# Nanobody variants against a Pseudomonadales polyhydroxyalkanoic acid system protein

Target sequence: MSSIRIEREHSLGLEAARGKAEAIAARLASDFGVSSQWAGDDLELSHSAANGRIQVEEDRVRIELKLGLMLAAMKAPIQAKIERSLEKALGQA

Starting nanobody (binder), numbered sequentially: QVQLVESGGGLVQAGGSLRLSCAASGSILSLSNSGWYRQAPGKQRELVAAIAPGGIIGYADSVKGRFTLSRDNAKNTVYLQMNSLKPEDTAVYYCNVDDGRQYWGQGTQVTVSS

Here is the predicted structure of the unmutated complex.
């Protein structure tokens, strides 16, 4: 089982960070077909070959994504895209 | 219903090439993860190559450098170019499309003789 776990601190506050999480999820949808739905401050990520969440807090964002076989073969580029998206979204605070 | 039609399998000598095609009904491939799995007799089905909606491609280590996956969204078709084939590549190759539900082709036999 391949998994991606990334955590980044930020100073955006909860509402702005939730907006950034939505942008990250939209990119995952367009690039990898992953859908998302809010459950509280967790943006749940789902796909038949992946599941996980983006957890949003006042001062940090955590991303966890478990990859099934099809997407595990793409783990490195998936992780790189998530890290780049986080740096862009959170580094501008 | 999505239907997948595979073609291009056959018998080839080691070192040879084959190109597999998988035509999908409808315009599903541009929004789906798709690719190829294979299953040899007595073994578990394994991923060969996959392409994401955004165009990122992944390969199994055993085929990297020899196989090339491509997608033609206008023809709704995924291709697997298989070069430098080895007897170990002998298997039934299955097309797979995943748009949240999994769709499978009937399989096409690839046999590589020494």
């Amino acid at each position: 089982m391949s998994s991606i776990r990334i955590e980044r601190e930020h100073s955006l506050g909860l509402e702005a960070a939730r907006g950034k999480a939505e942008a990250i999820a939209a990119r995952l949808a367009s690039d990898f077909g992953v859908s998302s739905q809010w459950a509280g401050d967790d943006l749940e990520l789902s796909h038949s070959a992946a599941n996980g969440r983006i957890q949003v807090e006042e001062d940090r964002v955590r991303i966890e994504l478990k990859l099934g076989l099809m997407l595990a073969a793409m783990k490195a580029p998936i992780q790189a895209k998530i890290e780049r998206s986080l740096e862009k979204a959170l580094g501008q605070a | 219903q999505v239907q997948l039609v595979e073609s291009g399998g056959g018998l080839v000598q080691a070192g040879g090439s084959l190109r597999l095609s998988c035509a999908a009904s409808g315009s599903i491939l541009s929004l789906s993860n798709s690719g190829w799995y294979r299953q040899a007799p007595g073994k578990q089905r394994e991923l060969v190559a996959a392409i994401a909606p955004g165009g990122i491609i992944g390969y199994a280590d055993s085929v990297k450098g020899r196989f090339t996956l491509s997608r033609d969204n206008a023809k709704n078709t995924v291709y697997l170019q298989m070069n430098s084939l080895k007897p170990e590549d002998t298997a039934v190759y299955y097309c797979n499309v995943d748009d949240g539900r999994q769709y499978w082709g009937q399989g096409t036999q690839v046999t590589v003789s020494s």

All structures and effects described here were computed, and binding was never measured.

## p.Asp99Pro

Binder Asp99, in CDR3, had no stable contact with the target. Binding-wise, the p.Asp99Pro variant was predicted to be improved, and it became the running best. Proline made no lasting contact either, so any benefit was probably indirect, perhaps from stiffening the loop.

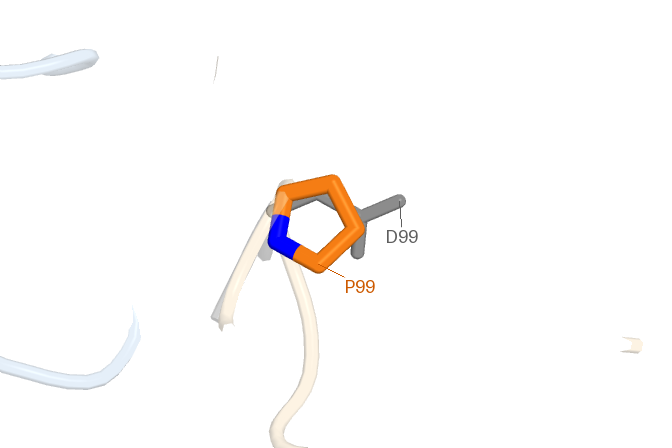
The p.Asp99Pro site, with no target residue in range; close-ups show old side chains in gray, new ones in orange and target residues in blue. Only one of the repeated predictions is pictured each time, with dashes for its possible hydrogen bonds; a bond that most other predictions lack is treated as absent in the text.

## p.Gln102Ile

Gln102, in CDR3, grazed target Ser48. Given p.Gln102Ile, the model expected diminished binding. Isoleucine lost that contact, and binder Tyr37 gained packing against target Leu69 while binder Asn96 lost its packing against target Met70. A polar side chain may have suited the serine's surroundings better.

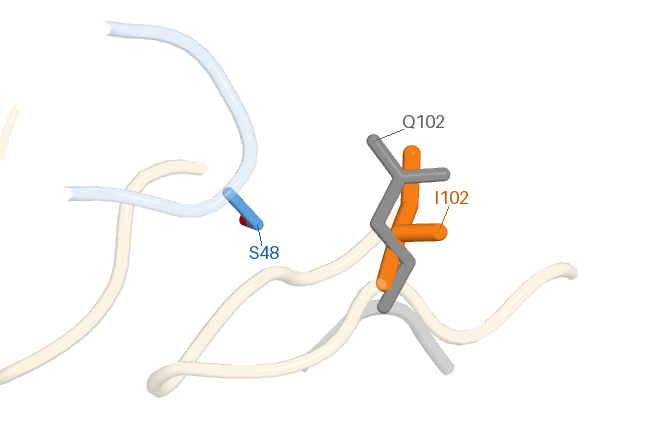
The p.Gln102Ile mutation with target Ser48.

## p.Gly54Tyr

Gly54, in CDR2, formed a backbone-to-backbone hydrogen bond with target Asp31. The p.Gly54Tyr variant was predicted to bind the target much worse. The model could not place it reliably, suggesting that a large ring did not fit where the backbones met.

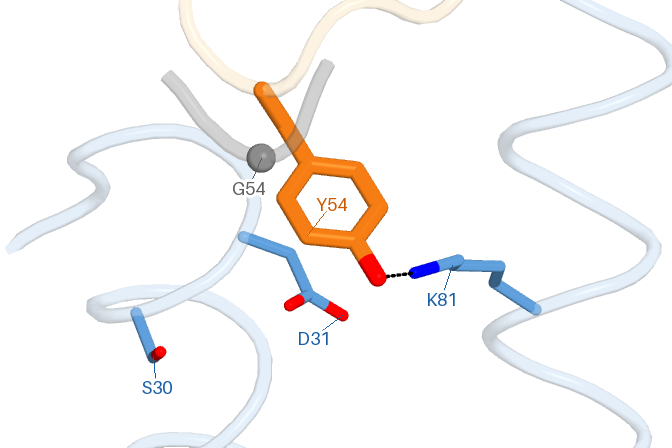
The p.Gly54Tyr mutation with target Ser30, Asp31 and Lys81.

## p.Ile51His

Ile51, in CDR2, only brushed target Met74. Binding-wise, the p.Ile51His variant was modelled as severely impaired. No dependable complex emerged. This position usually faces a nanobody's core, so a polar ring may have unsettled CDR2.

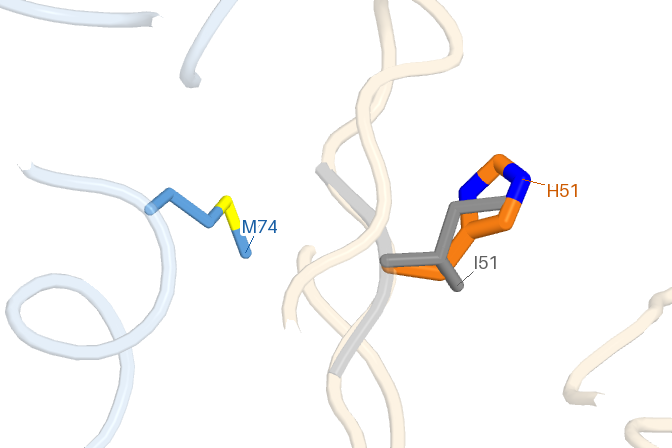
The p.Ile51His mutation with target Met74.

## p.Pro53Tyr

Pro53, in CDR2, rested against target Asp31 and Phe32. Given p.Pro53Tyr, the model expected weaker binding. Tyrosine kept both contacts and reached target Gly33, while the backbone of binder Gly100 bonded to target Ser48. However, binder Asn33 lost its hydrogen bond to target His47 and its packing against target Met70, which may have outweighed the gains.

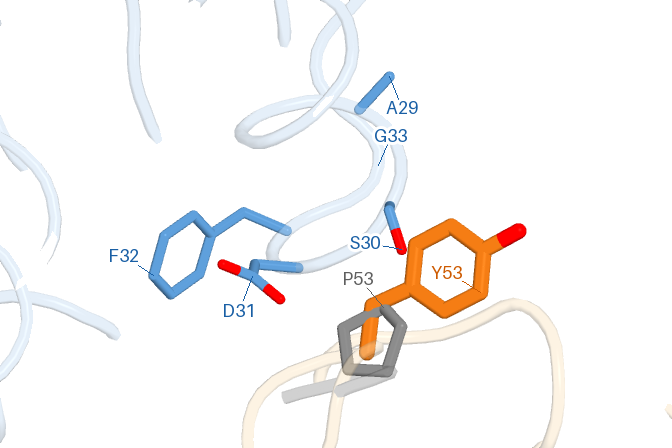
The p.Pro53Tyr mutation with target Asp31, Phe32 and Gly33.

## p.Asn33Phe, p.Ala52Phe, p.Gly54Asn and p.Gly58Tyr

Asn33, in CDR1, hydrogen-bonded to the target's Phe32 backbone and His47, and packed against its Met70. In CDR2, Ala52 lay against target Phe32 and Met74, Gly54 bonded to target Asp31, and Gly58 skimmed target Ala73 and Met74. This variant was predicted to bind much worse. Its placement was unreliable; three added aromatic rings may have overfilled the interface, though no single mutation could be blamed.

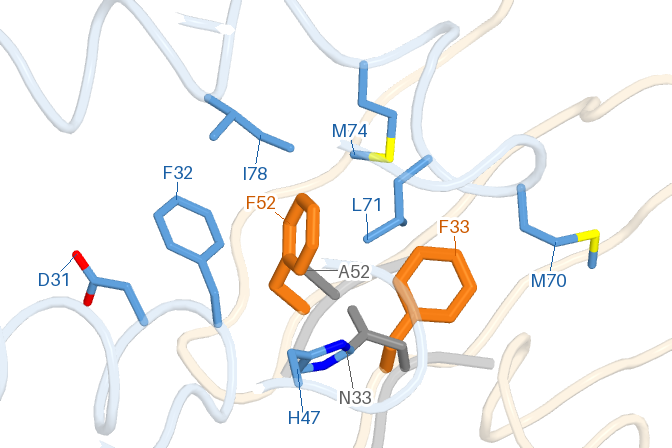
The p.Asn33Phe and p.Ala52Phe mutations with target Phe32, His47, Met70 and Met74.

## p.Asn33Phe, p.Gly35Arg, p.Ala50Leu and p.Pro53Lys

Binder Asn33 bonded to target Phe32 and His47, and binder Pro53 lay against target Asp31 and Phe32. Gly35 in CDR1 grazed target Met70, and Ala50 in CDR2 packed against it. Binding-wise, the combination was predicted to be greatly impaired. No convincing arrangement was found, possibly because bulk and charge crowded the nonpolar methionine.

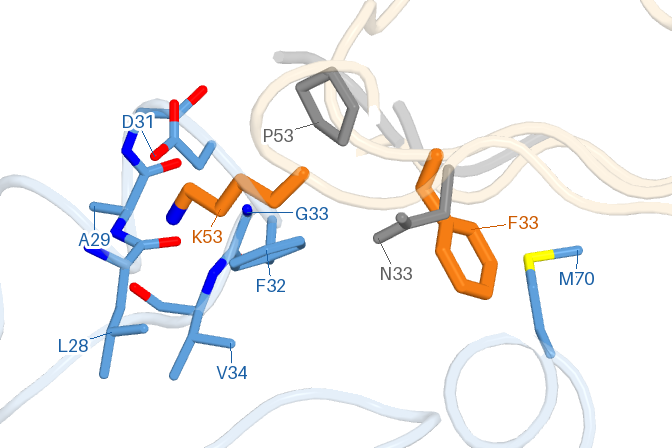
The p.Asn33Phe and p.Pro53Lys mutations, laid onto the earlier design's pose, with target Asp31, Phe32 and Met70.

## p.Ser34Glu, p.Gly35Arg, p.Ala52Lys and p.Gly54Ser

Ser34 and Gly35, in CDR1, lightly contacted target Met70. Binder Ala52 met target Phe32 and Met74, and binder Gly54 bonded to target Asp31. Given these mutations, the model expected sharply diminished binding. The complex was poorly defined, perhaps because three charges had been introduced near a largely hydrophobic surface.

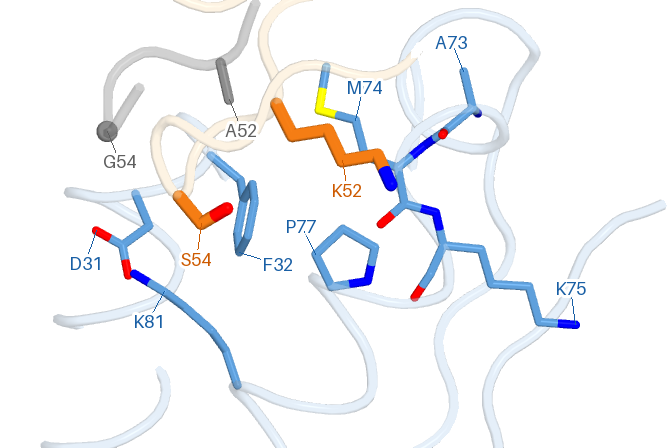
The p.Ala52Lys and p.Gly54Ser mutations, laid onto the earlier design's pose, with target Asp31, Phe32 and Met74.

## p.Ala50Tyr, p.Pro53Val, p.Asp98Gln and p.Gly100Gln

Binder Ala50 packed against target Met70, and binder Pro53 against target Asp31 and Phe32. In CDR3, Asp98 hydrogen-bonded to target Ser48, while Gly100 had no persistent partner. This variant was predicted to bind far worse. It had no trustworthy placement; the bulk of binder Tyr50 was one possible cause among several.

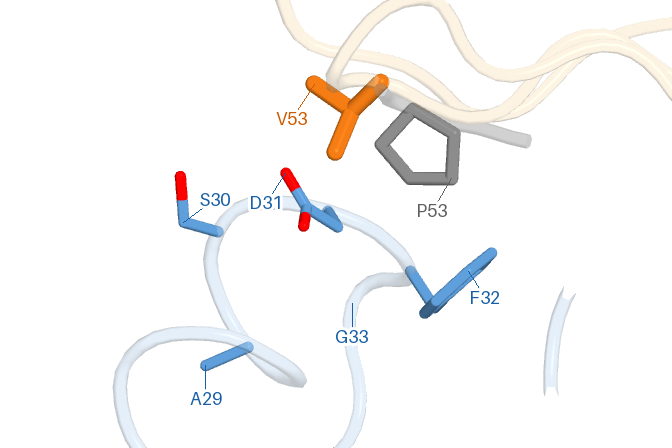
The p.Pro53Val mutation with target Asp31, Phe32 and Gly33.

## p.Asp98Trp

Binder Asp98 hydrogen-bonded to Ser48 in a target loop. Binding-wise, the p.Asp98Trp variant was modelled as heavily impaired. The model settled on no reliable complex, and the indole was probably too large for the space beside that loop.

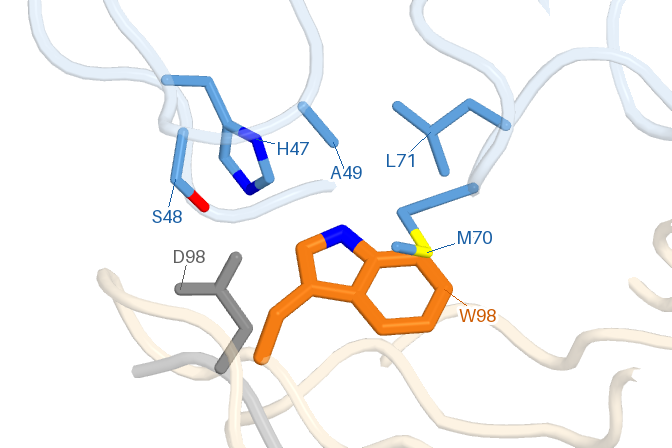
The p.Asp98Trp mutation with target His47, Ser48 and Met70.

## p.Asn33Tyr, p.Ala52Leu, p.Gly54Ser and p.Gly100Pro

Binder Asn33, Ala52 and Gly54 together engaged target Asp31, Phe32, His47, Met70 and Met74; binder Gly100 had no regular contact. Given these mutations, the model expected much weaker binding. The nanobody's position became uncertain. Crowding around target Phe32 or an over-constrained CDR3 could have been responsible.

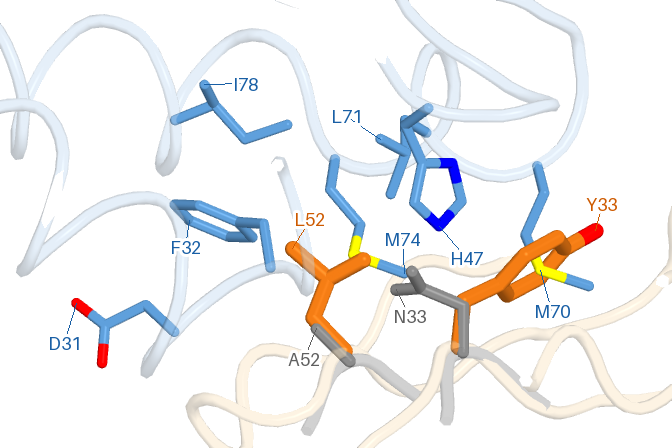
The p.Asn33Tyr and p.Ala52Leu mutations, laid onto the earlier design's pose, with target Phe32, His47 and Met74.

## p.Asp98Asn

The side chain of binder Asp98 accepted a hydrogen bond from target Ser48. The p.Asp98Asn variant was predicted to bind the target worse. The similarly sized, neutral amide still bonded to that serine, so the contacts did not explain the decline.

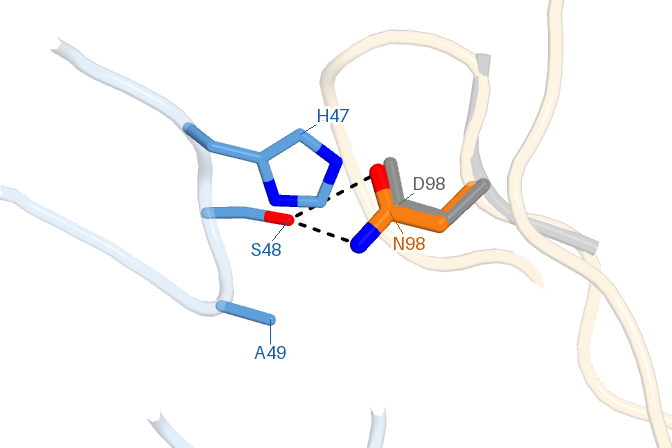
The p.Asp98Asn mutation with target His47, Ser48 and Ala49.

## p.Ala50Gly

The methyl group of binder Ala50 pressed against target Met70. Binding-wise, the p.Ala50Gly variant was predicted to be improved, and it became the running best. Glycine only skimmed target Met70 and Met74. Binder Asn33 stopped packing against target Met70, but framework Tyr37 now packed against target Leu69. Removing the methyl may have let this target helix settle more comfortably.

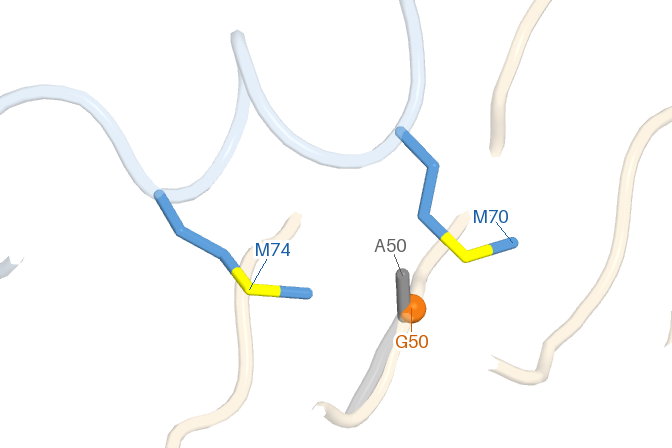
The p.Ala50Gly mutation with target Met70 and Met74.

## p.Gly50Met

Binder Gly50 lay in light contact with target Met70 and Met74. Given p.Gly50Met, the model expected greatly diminished binding. No credible complex formed. Although hydrophobic, the new side chain probably took up room that the target's methionines needed.

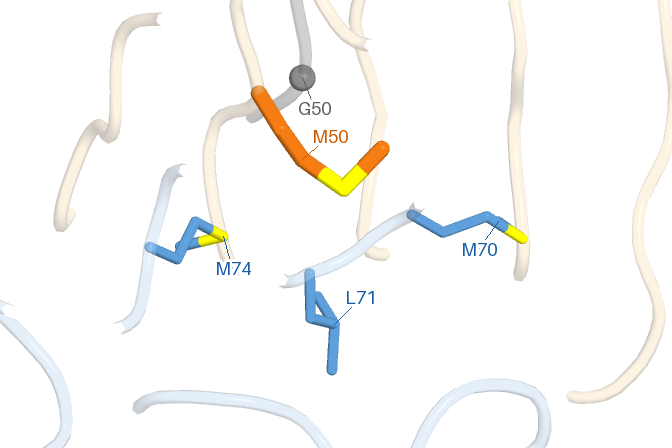
The p.Gly50Met mutation with target Met70, Leu71 and Met74.

## p.Gly100Gln

Binder Gly100 had no consistent target contact. The p.Gly100Gln variant was predicted to bind about as well, and it was not carried forward. Glutamine hydrogen-bonded to the backbone of target Gly33, but one exposed bond may have done little more than offset the displaced water.

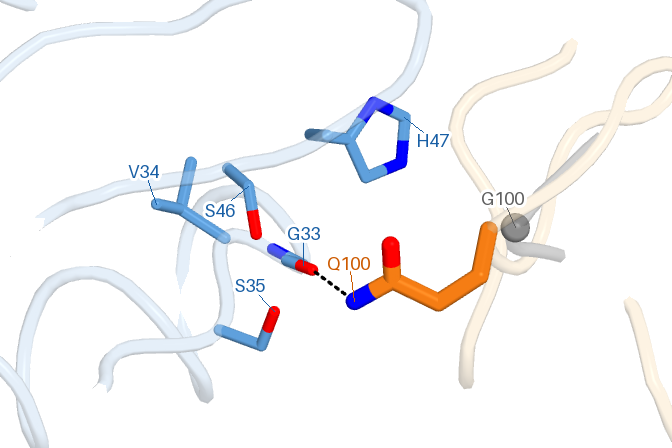
The p.Gly100Gln mutation with target Gly33, Ser35 and His47.

## p.Asn33Phe, p.Gly54Arg, p.Asn96Ser and p.Asp98Asn

Binder Asn33 bonded to target Phe32 and His47, binder Gly54 to target Asp31, and binder Asp98 to target Ser48. Asn96, in CDR3, grazed target Met70. Binding-wise, this variant was predicted to be severely impaired. It could not be positioned reliably; losing the amide at binder position 33 and adding bulk at 54 were both plausible causes.

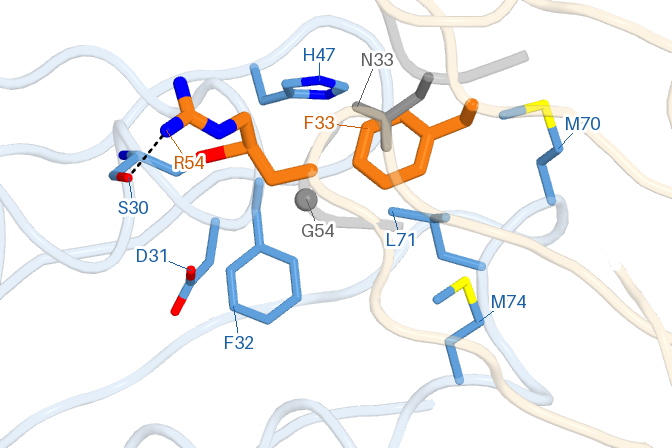
The p.Asn33Phe and p.Gly54Arg mutations with target Asp31, Phe32 and His47.

## p.Asn33Thr, p.Ile56Leu, p.Gly58Arg and p.Arg101Tyr

Binder Asn33 bonded to target Phe32 and His47. In CDR2, Ile56 packed against target Phe32, Met74 and Pro77, and Gly58 brushed target Ala73 and Met74. Arg101, in CDR3, had no stable partner. Given these mutations, the model expected far weaker binding. The complex was again ill-defined. Threonine may have been unable to reproduce the amide's two bonds, but its effect was not isolated.

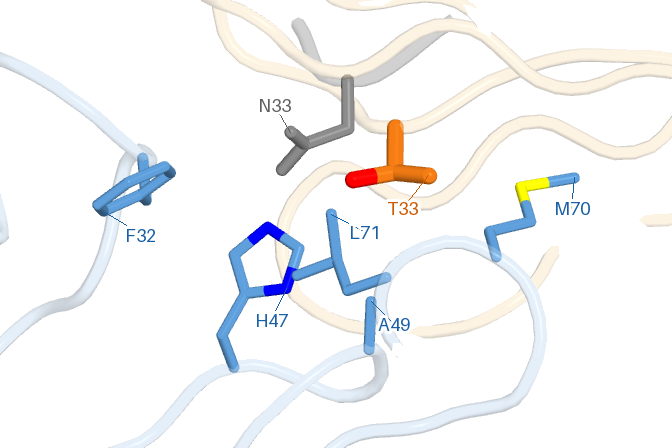
The p.Asn33Thr mutation with target Phe32, His47 and Met70.

## p.Leu31Arg, p.Gly54Ala, p.Asp98Ala and p.Gly100Gln

Leu31 in CDR1 and Gly100 in CDR3 had no lasting contacts. Binder Gly54 bonded to the target Asp31 backbone, and binder Asp98 to target Ser48. This variant was predicted to bind much better and became the running best.

Binder Arg31 grazed target Gly33. Binder Ala54 kept the backbone bond and added packing against target Asp31, while the backbone of binder Ala98 bonded to target His47. Binder Gln100 hydrogen-bonded to the target's Gly33 and Ser46 backbones and its Ser35, packed against its His47, and used its own backbone to bond with its neighbor across the interface, target Ser48. Binder Ile56 regained packing against target Lys81.

Since p.Gly100Gln alone had made little difference, the gain needed at least one of the other mutations. Shortening binder residue 98 may have let CDR3 approach more closely, but this was not tested separately.

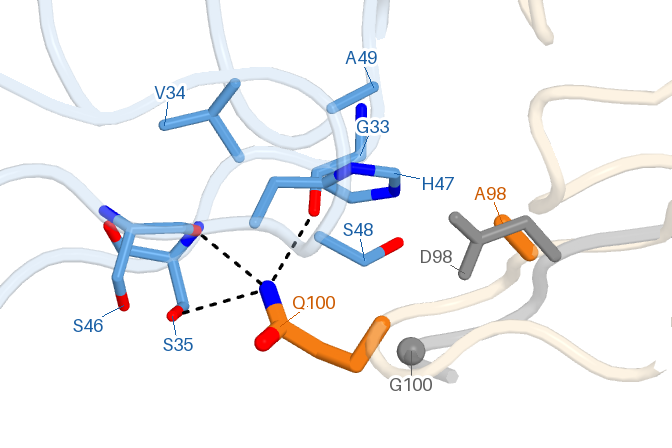
The p.Gly100Gln and p.Asp98Ala mutations with target Gly33, Ser35, Ser46, His47 and Ser48.

## p.Ile57Val

Ile57, in CDR2, made glancing contact with target Met74. Binding-wise, the p.Ile57Val variant was predicted to be essentially unchanged, and it was not kept. Valine made the same light contact, suggesting that the extra carbon contributed little.

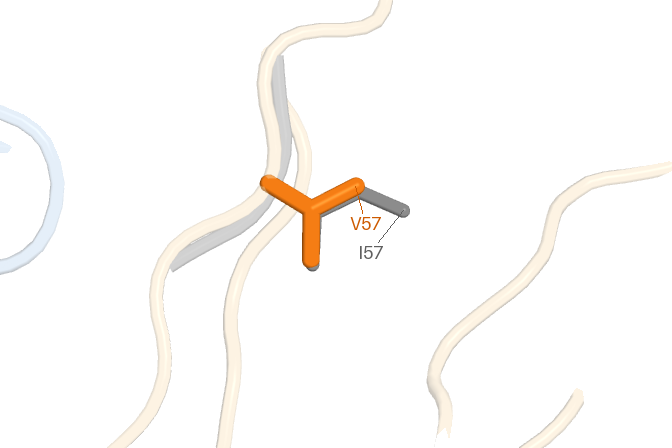
The p.Ile57Val site, with no target residue close enough to draw.

## Final design

The overall best carried p.Leu31Arg, p.Ala50Gly, p.Gly54Ala, p.Asp98Ala, p.Asp99Pro and p.Gly100Gln. Its interface was modelled with confidence, and it was predicted to bind far better than the starting nanobody.

Final sequence: QVQLVESGGGLVQAGGSLRLSCAASGSILSRSNSGWYRQAPGKQRELVAGIAPAGIIGYADSVKGRFTLSRDNAKNTVYLQMNSLKPEDTAVYYCNVAPQRQYWGQGTQVTVSS

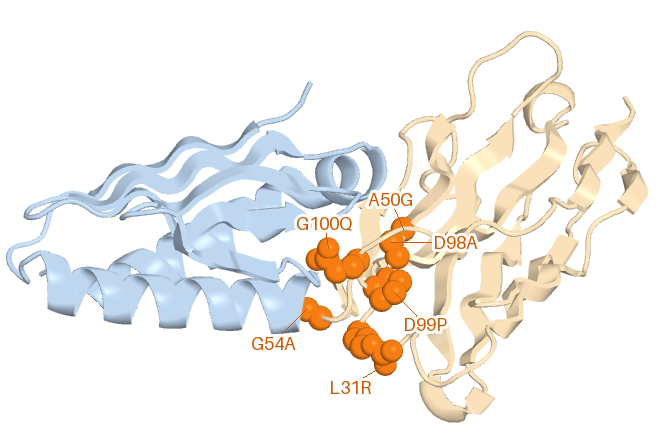
The final complex, with the target in pale blue, the binder in pale orange and side chains differing from the start as orange spheres.

## What the predictions favored for this target

The target's hydrophobic patch favored a close fit, with glycine at binder position 50 apparently leaving room for its methionines. Binder Ala52 and Ile56 covered target Phe32 and Met74, framework Tyr37 and Leu47 covered target Leu69 and Met70, and binder Pro53 and a small residue at 54 fitted against target Asp31.

The polar edge favored well-placed hydrogen bonds: binder Asn33 to target Phe32 and His47, and binder Gln100, accompanied by Ala98 and Pro99, to target Gly33, Ser35, Ser46 and Ser48. At binder position 102, glutamine was preferred to isoleucine beside target Ser48.

The predictions argued against bulky side chains at binder positions 50, 53, 54 and 98, and against histidine at 51. Every variant that replaced binder Asn33 or Ala52 also fared much worse, though always with other mutations present.